The surface that this antibody Fv covered was a patch of helix, loop and strand, rich in acidic side chains and interspersed with nonpolar ones. It belonged to a transcription regulator from Pseudomonadota, an AsnC/Lrp ligand binding domain-containing protein.

Target sequence: MQTIFVMVKCQLGKAYDVAAAAVDKLDHVSEVYSISGQHDLMMKCTLDDDMDIGHFVTSELQLIDGITDTFTLITFNAFT

Starting design: VH: EVQLVQSGAEVKKPGASVKVSCKASGYSSLYHRIHWVRQAPGQGLEWIGGIRPLIGLTFYRRKFQGRVTMTADTSTSTVYMELSSLRSEDTAVYYCARTGSGPYMSLAYWGQGTLVTVSS VL: DVQVTQSPSSLSASVGDRVTITCRSSQSVDPSYGGNDLSWYLHKPGKAPQLLIYEASTRASGVPDRFSGSGSGTDFTLTISSLQPEDFATYYCQQYDSSTFTFGQGTKVEIK

The two are predicted to dock like this:
């Protein structure tokens, strides 16, 4: 299992719709947060160790209508 | 390759419960939503409910609310559907099915089906 | 609750015929969440259902070109341009809305 975080920038006025669709339709997305700064949302994603991260982002996550940009944060260690 | 393998046929009496398993193979399916669909003799397909194993969230069709419980065991990549207070009209073939990749709510992969017969 | 109605309930056709099946939903598919959540399935006795079309018009992997889907809003159509012997089956449309899957009653396509 690997965890990634994806910062998501949305079309003006679309952040709620994007968040709702991601929670409703993306099985690898466990949590979605509204954030401040250059991006509108932070998505926590849990992937199989063998999954291609780039392919997931481009071929699943970015297909949600209203997304204009994504920035992927790959994690190495969980400090819990 | 994704495969969904279900437990074998069951014969039950009215009032009993049945628990059907659905095991994913090829890779873990427990990130993907698993749904249960049945077909009674001479009837169409009927959605029962589904589970999002990653967040532990279940969705049941209102008709089955209170009689159905869906669970997942991540260590074995297996989802279970338990239907209680069985009636003769619950006689059906029960399928587990998984959504495909992407934000598409379609059932791309199907188990082989489990016949559940409820008879006196 | 969403209701999904197929038409016709059954039809008889010959190999080579064009077949059209319609699906009407009681609620519009919500495009603001990523398009048309409307799918079509083929089902033969003794076999699991097979996904044919998703997102109203996209063919699933390995599905022949003779199958096409169209429509939006509440009205959707599955077309088989030239019926083949293996196409005699029952067809179902399915809508998704807010965690809920709803199947049409099915359309049985029989050999004439």
């Amino acid at each position: 299992m690997q965890t990634i975080f994806v910062m998501v920038k949305c079309q003006l006025g679309k952040a709620y719709d994007v968040a709702a669709a991601a929670v409703d339709k993306l099985d690898h997305v466990s949590e979605v947060y509204s954030i401040s700064g250059q991006h509108d949302l932070m998505m926590k994603c849990t992937l199989d160790d063998d999954m291609d991260i780039g392919h997931f982002v481009t071929s699943e996550l970015q297909l949600i209508d209203g997304i204009t940009d994504t920035f992927t944060l790959i994690t190495f260690n969980a400090f819990t | 390759e994704v495969q969904l393998v279900q437990s074998g046929a069951e014969v039950k009496k009215p009032g009993a419960s049945v628990k059907v398993s659905c095991k994913a193979s090829g890779y873990s399916s427990l990130y993907h939503r698993i749904h249960w669909v049945r077909q009674a003799p001479g009837q169409g397909l009927e959605w029962i409910g589904g589970i999002r194993p990653l967040i532990g969230l279940t969705f049941y069709r209102r008709k089955f609310q209170g009689r159905v419980t869906m669970t997942a065991d991540t260590s074995t990549s297996t989802v279970y559907m338990e239907l209680s207070s069985l009636r003769s009209e619950d006689t059906a073939v029960y399928y587990c099915a998984r959504t495909g990749s992407g934000p598409y709510m379609s059932l791309a992969y199907w188990g082989q089906g489990t016949l559940v017969t409820v008879s006196s | 609750d969403v209701q999904v109605t197929q038409s016709p309930s059954s039809l008889s056709a010959s190999v080579g015929d064009r077949v059209t099946i319609t699906c009407r939903s009681s609620q519009s598919v919500d495009p603001s969440y990523g398009g048309n959540d409307l799918s079509w399935y083929l089902h033969k006795p003794g076999k699991a259902p097979q996904l044919l079309i998703y997102e109203a018009s996209t063919r699933a992997s390995g599905v022949p070109d003779r199958f096409s889907g169209s429509g939006s809003g509440t009205d959707f159509t599955l077309t088989i341009s030239s019926l083949q012997p293996e196409d005699f089956a029952t067809y179902y449309c399915q809508q998704y809305d807010s965690s809920t899957f709803t199947f049409g009653q099915g359309t049985k396509v029989e050999i004439k």

All structures and outcomes were computed, and none was confirmed by experiment. Binder residues are marked HC (heavy chain) or LC (light chain) and numbered sequentially along each chain. Each variant was built on, and compared with, the best design so far, called the working design.

The first variant, LC Y96L, replaced a tyrosine that lay against target D24 and hydrogen-bonded to it. With this replacement, the binder was predicted to fall far below the working design. No reliable binding pose emerged. Leucine has neither the hydroxyl nor the reach of tyrosine, which may explain the loss.

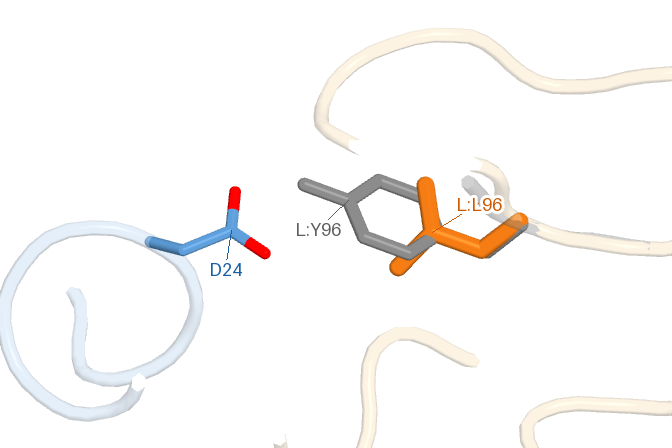
LC Y96L near target D24, overlaid on the earlier pose, with the old side chain gray, the new one orange and the target blue. Here and below, any dashes link polar atoms that lie close in one sampled model; the description keeps to bonds found in a majority of the models.

HC R52F replaced an arginine that hydrogen-bonded to the backbone of target V23, L26 and V29. It likely disfavored complex formation by a wide margin, and the binder could not be placed with confidence. A phenyl ring cannot donate such bonds to backbone carbonyls, which was a plausible cause.

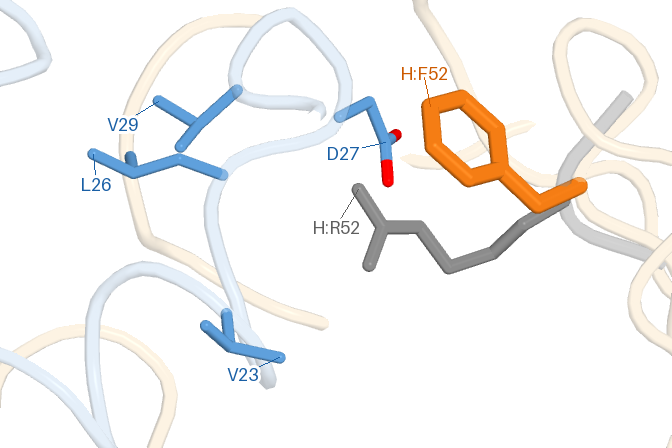
HC R52F overlaid on the earlier pose, with target V23, L26, D27 and V29.

HC G102Q and HC P103R came together in the third HC binding loop. The glycine backbone had hydrogen-bonded to target E60, while the proline nestled among target K25, L26, E60, L63 and I64. This variant was expected to bind far more weakly than the working design. Its pose was uncertain; longer side chains may have crowded a close-fitting turn, though neither could be blamed individually.

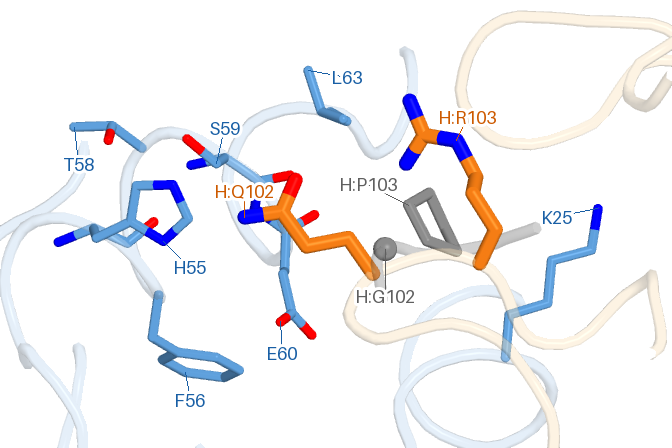
HC G102Q and HC P103R overlaid on the earlier pose, near target K25, S59, E60 and L63.

HC P103Q changed the same proline alone. As long as glutamine stood there, predicted binding was far poorer than in the working design. No dependable pose was found, but a flexible, polar side chain probably substituted badly for a rigid ring resting against leucine and isoleucine.

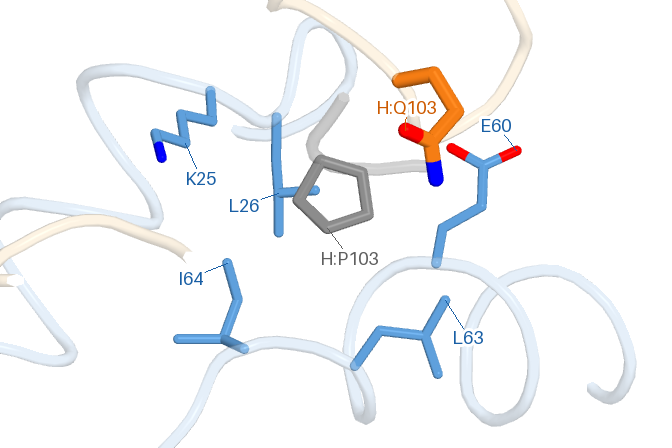
HC P103Q overlaid on the earlier pose, with target K25, L26, E60, L63 and I64.

LC D37Y replaced an aspartate that formed a salt bridge with target K25. The prediction was that it strongly disfavored complex formation. The new contacts could not be established, and either the lost charge or the added bulk could have been responsible.

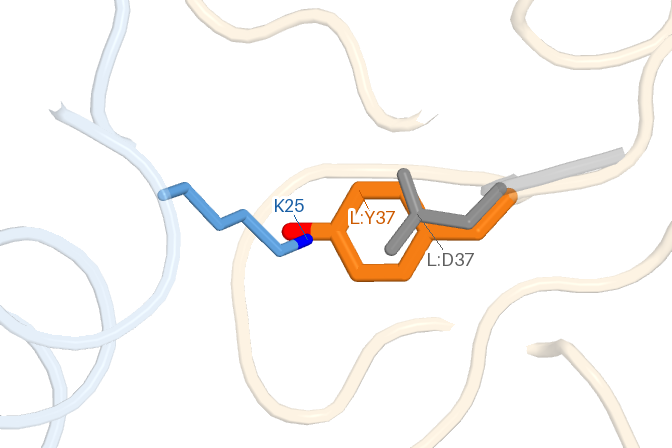
LC D37Y overlaid on the earlier pose, beside target K25.

HC I55Q and HC M105Y replaced side chains that rested on target S30 and K25, respectively. Much weaker binding was predicted for the pair, with no trustworthy pose. Tyrosine may have fitted beside the lysine less easily than pliable methionine, but the effects were not separated.

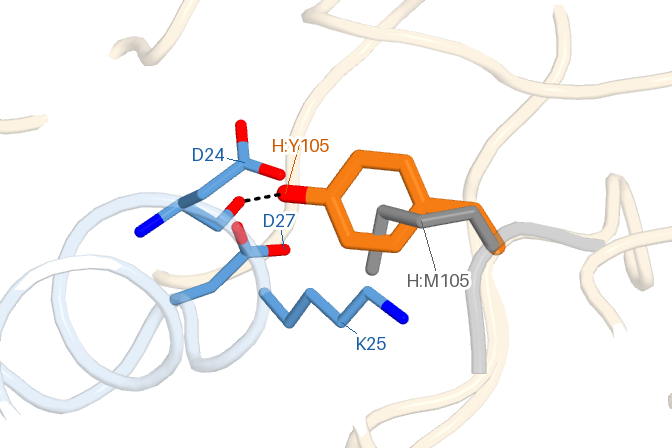
HC M105Y with target D24, K25 and D27.

HC L54H replaced a leucine in contact with target H28, S30 and T46. With histidine included, the binder was predicted to track the working design closely. The new ring only grazed target D27, and HC T99 lost its hydrogen bond to that residue, suggesting that the former contacts were dispensable. The starting sequence remained the working design.

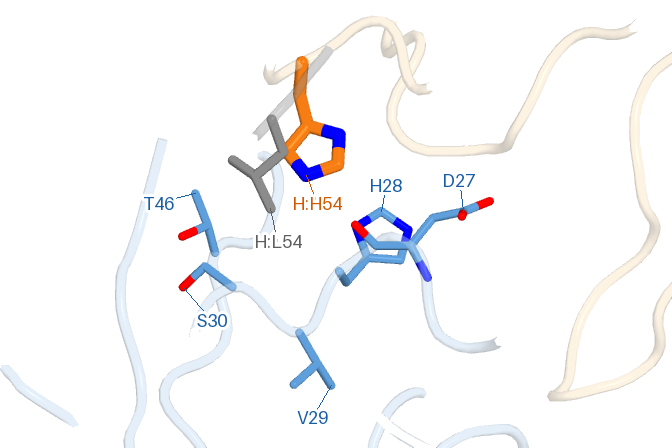
HC L54H with target D27, H28, S30 and T46.

HC S28G and HC Y31I altered the first HC binding loop, where the serine had brushed target D48 and the tyrosine had covered target M1, H28, T46 and D48. Together they likely favored complex formation, and both entered the working design. The glycine backbone hydrogen-bonded to target D48, and the isoleucine met target M1, D27, H28 and L47. HC Y27 and HC L30 gained packing against target M51 and M1, respectively, although some contacts elsewhere were lost. Glycine's conformational freedom may have helped the loop settle, but neither replacement was tested alone.

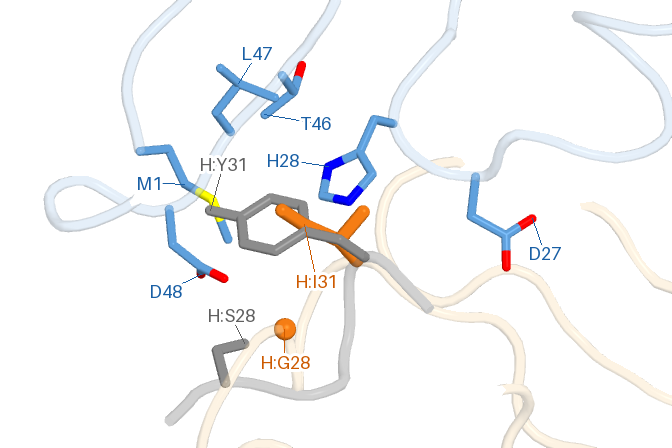
HC S28G and HC Y31I with target M1, D27, H28, T46, L47 and D48.

HC H32R and LC S98N replaced residues with only glancing contacts, the histidine to target D27 and H28 and the serine to target D24. The variant was expected to bind more strongly than the working design, and both replacements were kept. The arginine lay against target H28 and formed a salt bridge with target E60, whereas the asparagine still scarcely reached target D24. These contacts pointed to the arginine without proving its role.

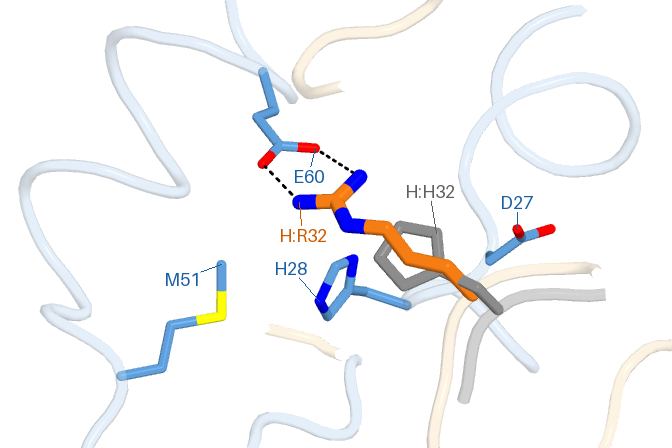
HC H32R with target D27, H28, M51 and E60.

HC R32F then replaced that arginine, the partner of target H28 and E60. With phenylalanine in place, predicted binding stayed about level, and the working design retained arginine. The ring packed against target D27 and H28. LC S99 gained a hydrogen bond to target D24, while HC R52 lost a salt bridge to target D27 and HC P103 lost its packing with target I64. The bridge to target E60 thus seemed replaceable, perhaps because packing against target H28 mattered more.

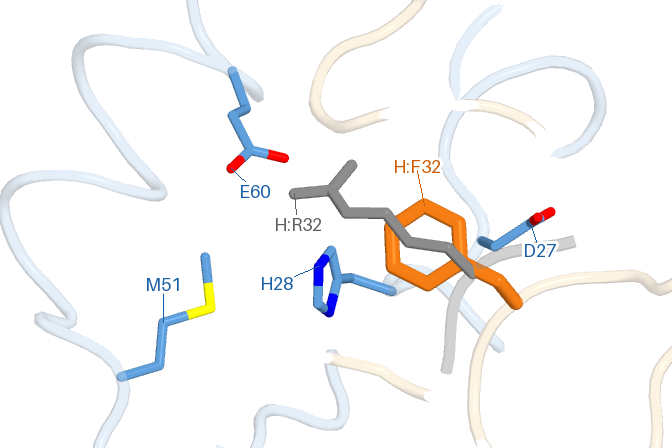
HC R32F with target D27, H28, M51 and E60.

HC R33Y was combined with HC L54T. The arginine had hydrogen-bonded to the backbone of target D24 and held target D27 through packing, a salt bridge and a hydrogen bond from its own backbone. The leucine by then only skimmed target M1 and T46. The pair likely disfavored complex formation severely, and it gave no reliable pose. Given the earlier tolerance of HC L54H, losing the arginine was the more probable cause.

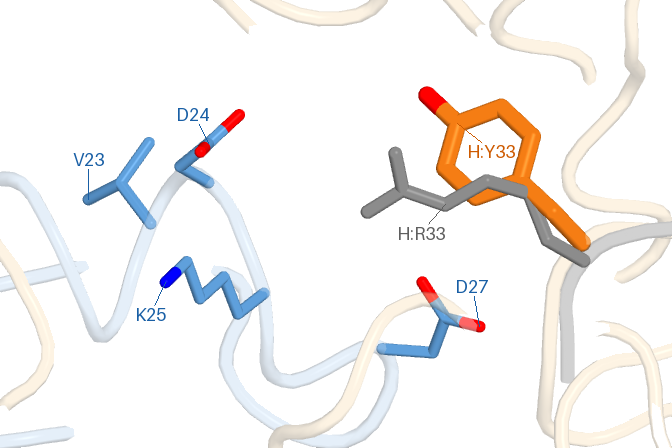
HC R33Y overlaid on the earlier pose, with target V23, D24, K25 and D27.

LC D37N exchanged the aspartate paired with target K25 for a neutral residue of similar size. Weaker binding was predicted, and the variant was set aside. Asparagine made only marginal contact with the lysine, and LC Y33 lost its packing with target A20, although LC S99 gained a hydrogen bond to target D24. Taken with LC D37Y, this suggested that the negative charge itself mattered.

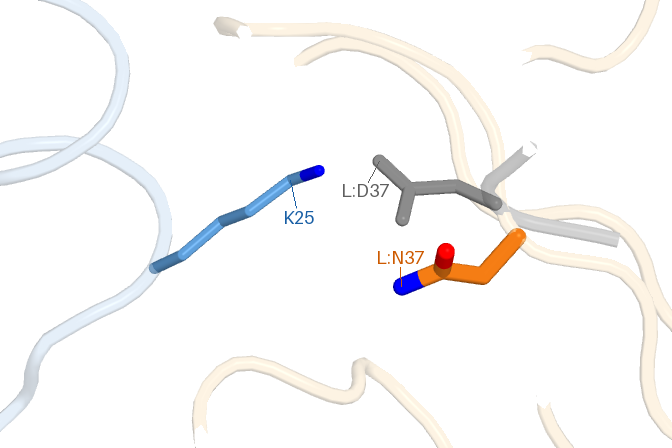
LC D37N beside target K25.

HC R33P changed only the arginine that engaged target D24 and D27. As long as proline was present, the binder was predicted to trail the working design by far. Its pose was unresolved. Proline lacks both a positive charge and a backbone NH, so it probably gave up the arginine's polar bonds and may also have distorted the loop.

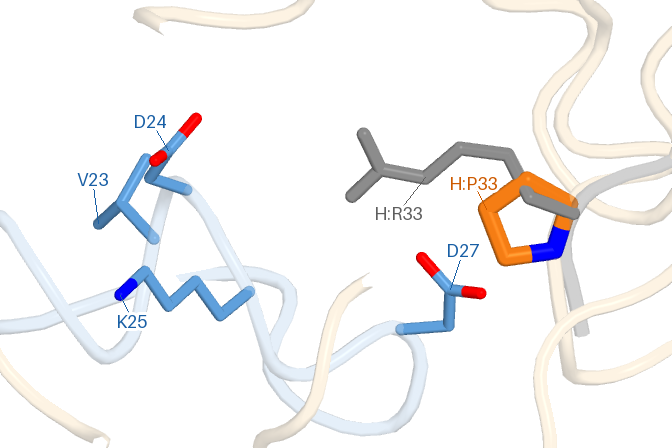
HC R33P overlaid on the earlier pose, with target V23, D24, K25 and D27.

HC I31Y put tyrosine back in place of an isoleucine that touched target M1, D27, H28, T46 and L47. It likely favored complex formation and was carried forward. The ring lay across target H28, T46, L47 and D48. HC Y27 gained a hydrogen bond to the backbone of target D52, the HC G28 backbone switched from target D48 to D50, and the HC S29 backbone took up target D48. HC L30 lost its packing with target M1. Tyrosine apparently aligned the loop better with this acidic stretch, hinting that the earlier paired gain had come from HC S28G.

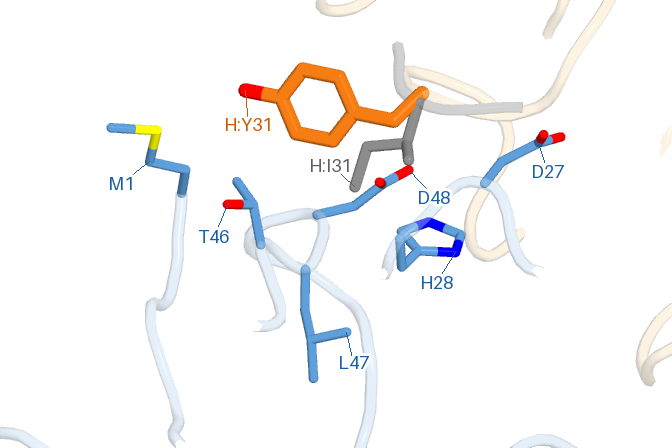
HC I31Y with target M1, D27, H28, T46, L47 and D48.

HC G102R and HC P103D replaced the glycine bonded to target E60 and the proline seated near target L26 and L63. This variant was expected to bind far more weakly than the working design and was not kept. No convincing pose was obtained. A carboxylate may have been poorly accommodated between nonpolar residues and target E60, though the arginine's share remained unknown.

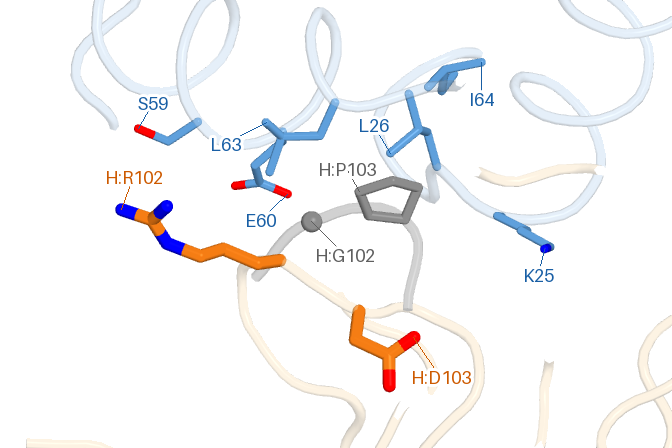
HC G102R and HC P103D overlaid on the earlier pose, near target K25, L26, E60, L63 and I64.

The best design overall differed from the start by HC S28G, HC H32R and LC S98N. Its predicted binding was far better than that of the starting design, and its interface was modelled with confidence.

Final design: VH: EVQLVQSGAEVKKPGASVKVSCKASGYGSLYRRIHWVRQAPGQGLEWIGGIRPLIGLTFYRRKFQGRVTMTADTSTSTVYMELSSLRSEDTAVYYCARTGSGPYMSLAYWGQGTLVTVSS VL: DVQVTQSPSSLSASVGDRVTITCRSSQSVDPSYGGNDLSWYLHKPGKAPQLLIYEASTRASGVPDRFSGSGSGTDFTLTISSLQPEDFATYYCQQYDNSTFTFGQGTKVEIK

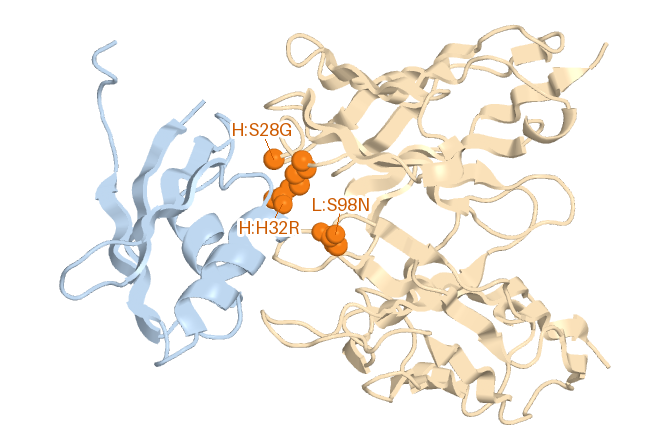
The final complex, with the target pale blue, the binder pale orange and the side chains that differ from the start as orange spheres.

The predictions favored a binder that matched the target segment from D24 to V29 with specific polar partners. These were arginine at HC 33 for target D27, arginine at HC 52 for the exposed backbone, tyrosine at LC 96 for target D24, and a negative charge at LC 37 for target K25. Beside them, they favored a compact glycine and proline turn at HC 102 and 103 against target L26, E60 and L63. Tyrosine at HC 31, probably helped by glycine at HC 28, suited the target stretch from T46 to D52.

There was more latitude at HC 32, where arginine and phenylalanine served about equally, and at HC 54, which accepted leucine or histidine. The predictions argued against neutralizing the central charged residues, shortening LC Y96 to an aliphatic side chain, putting polar or charged residues into the proline turn, or combining HC I55Q with HC M105Y.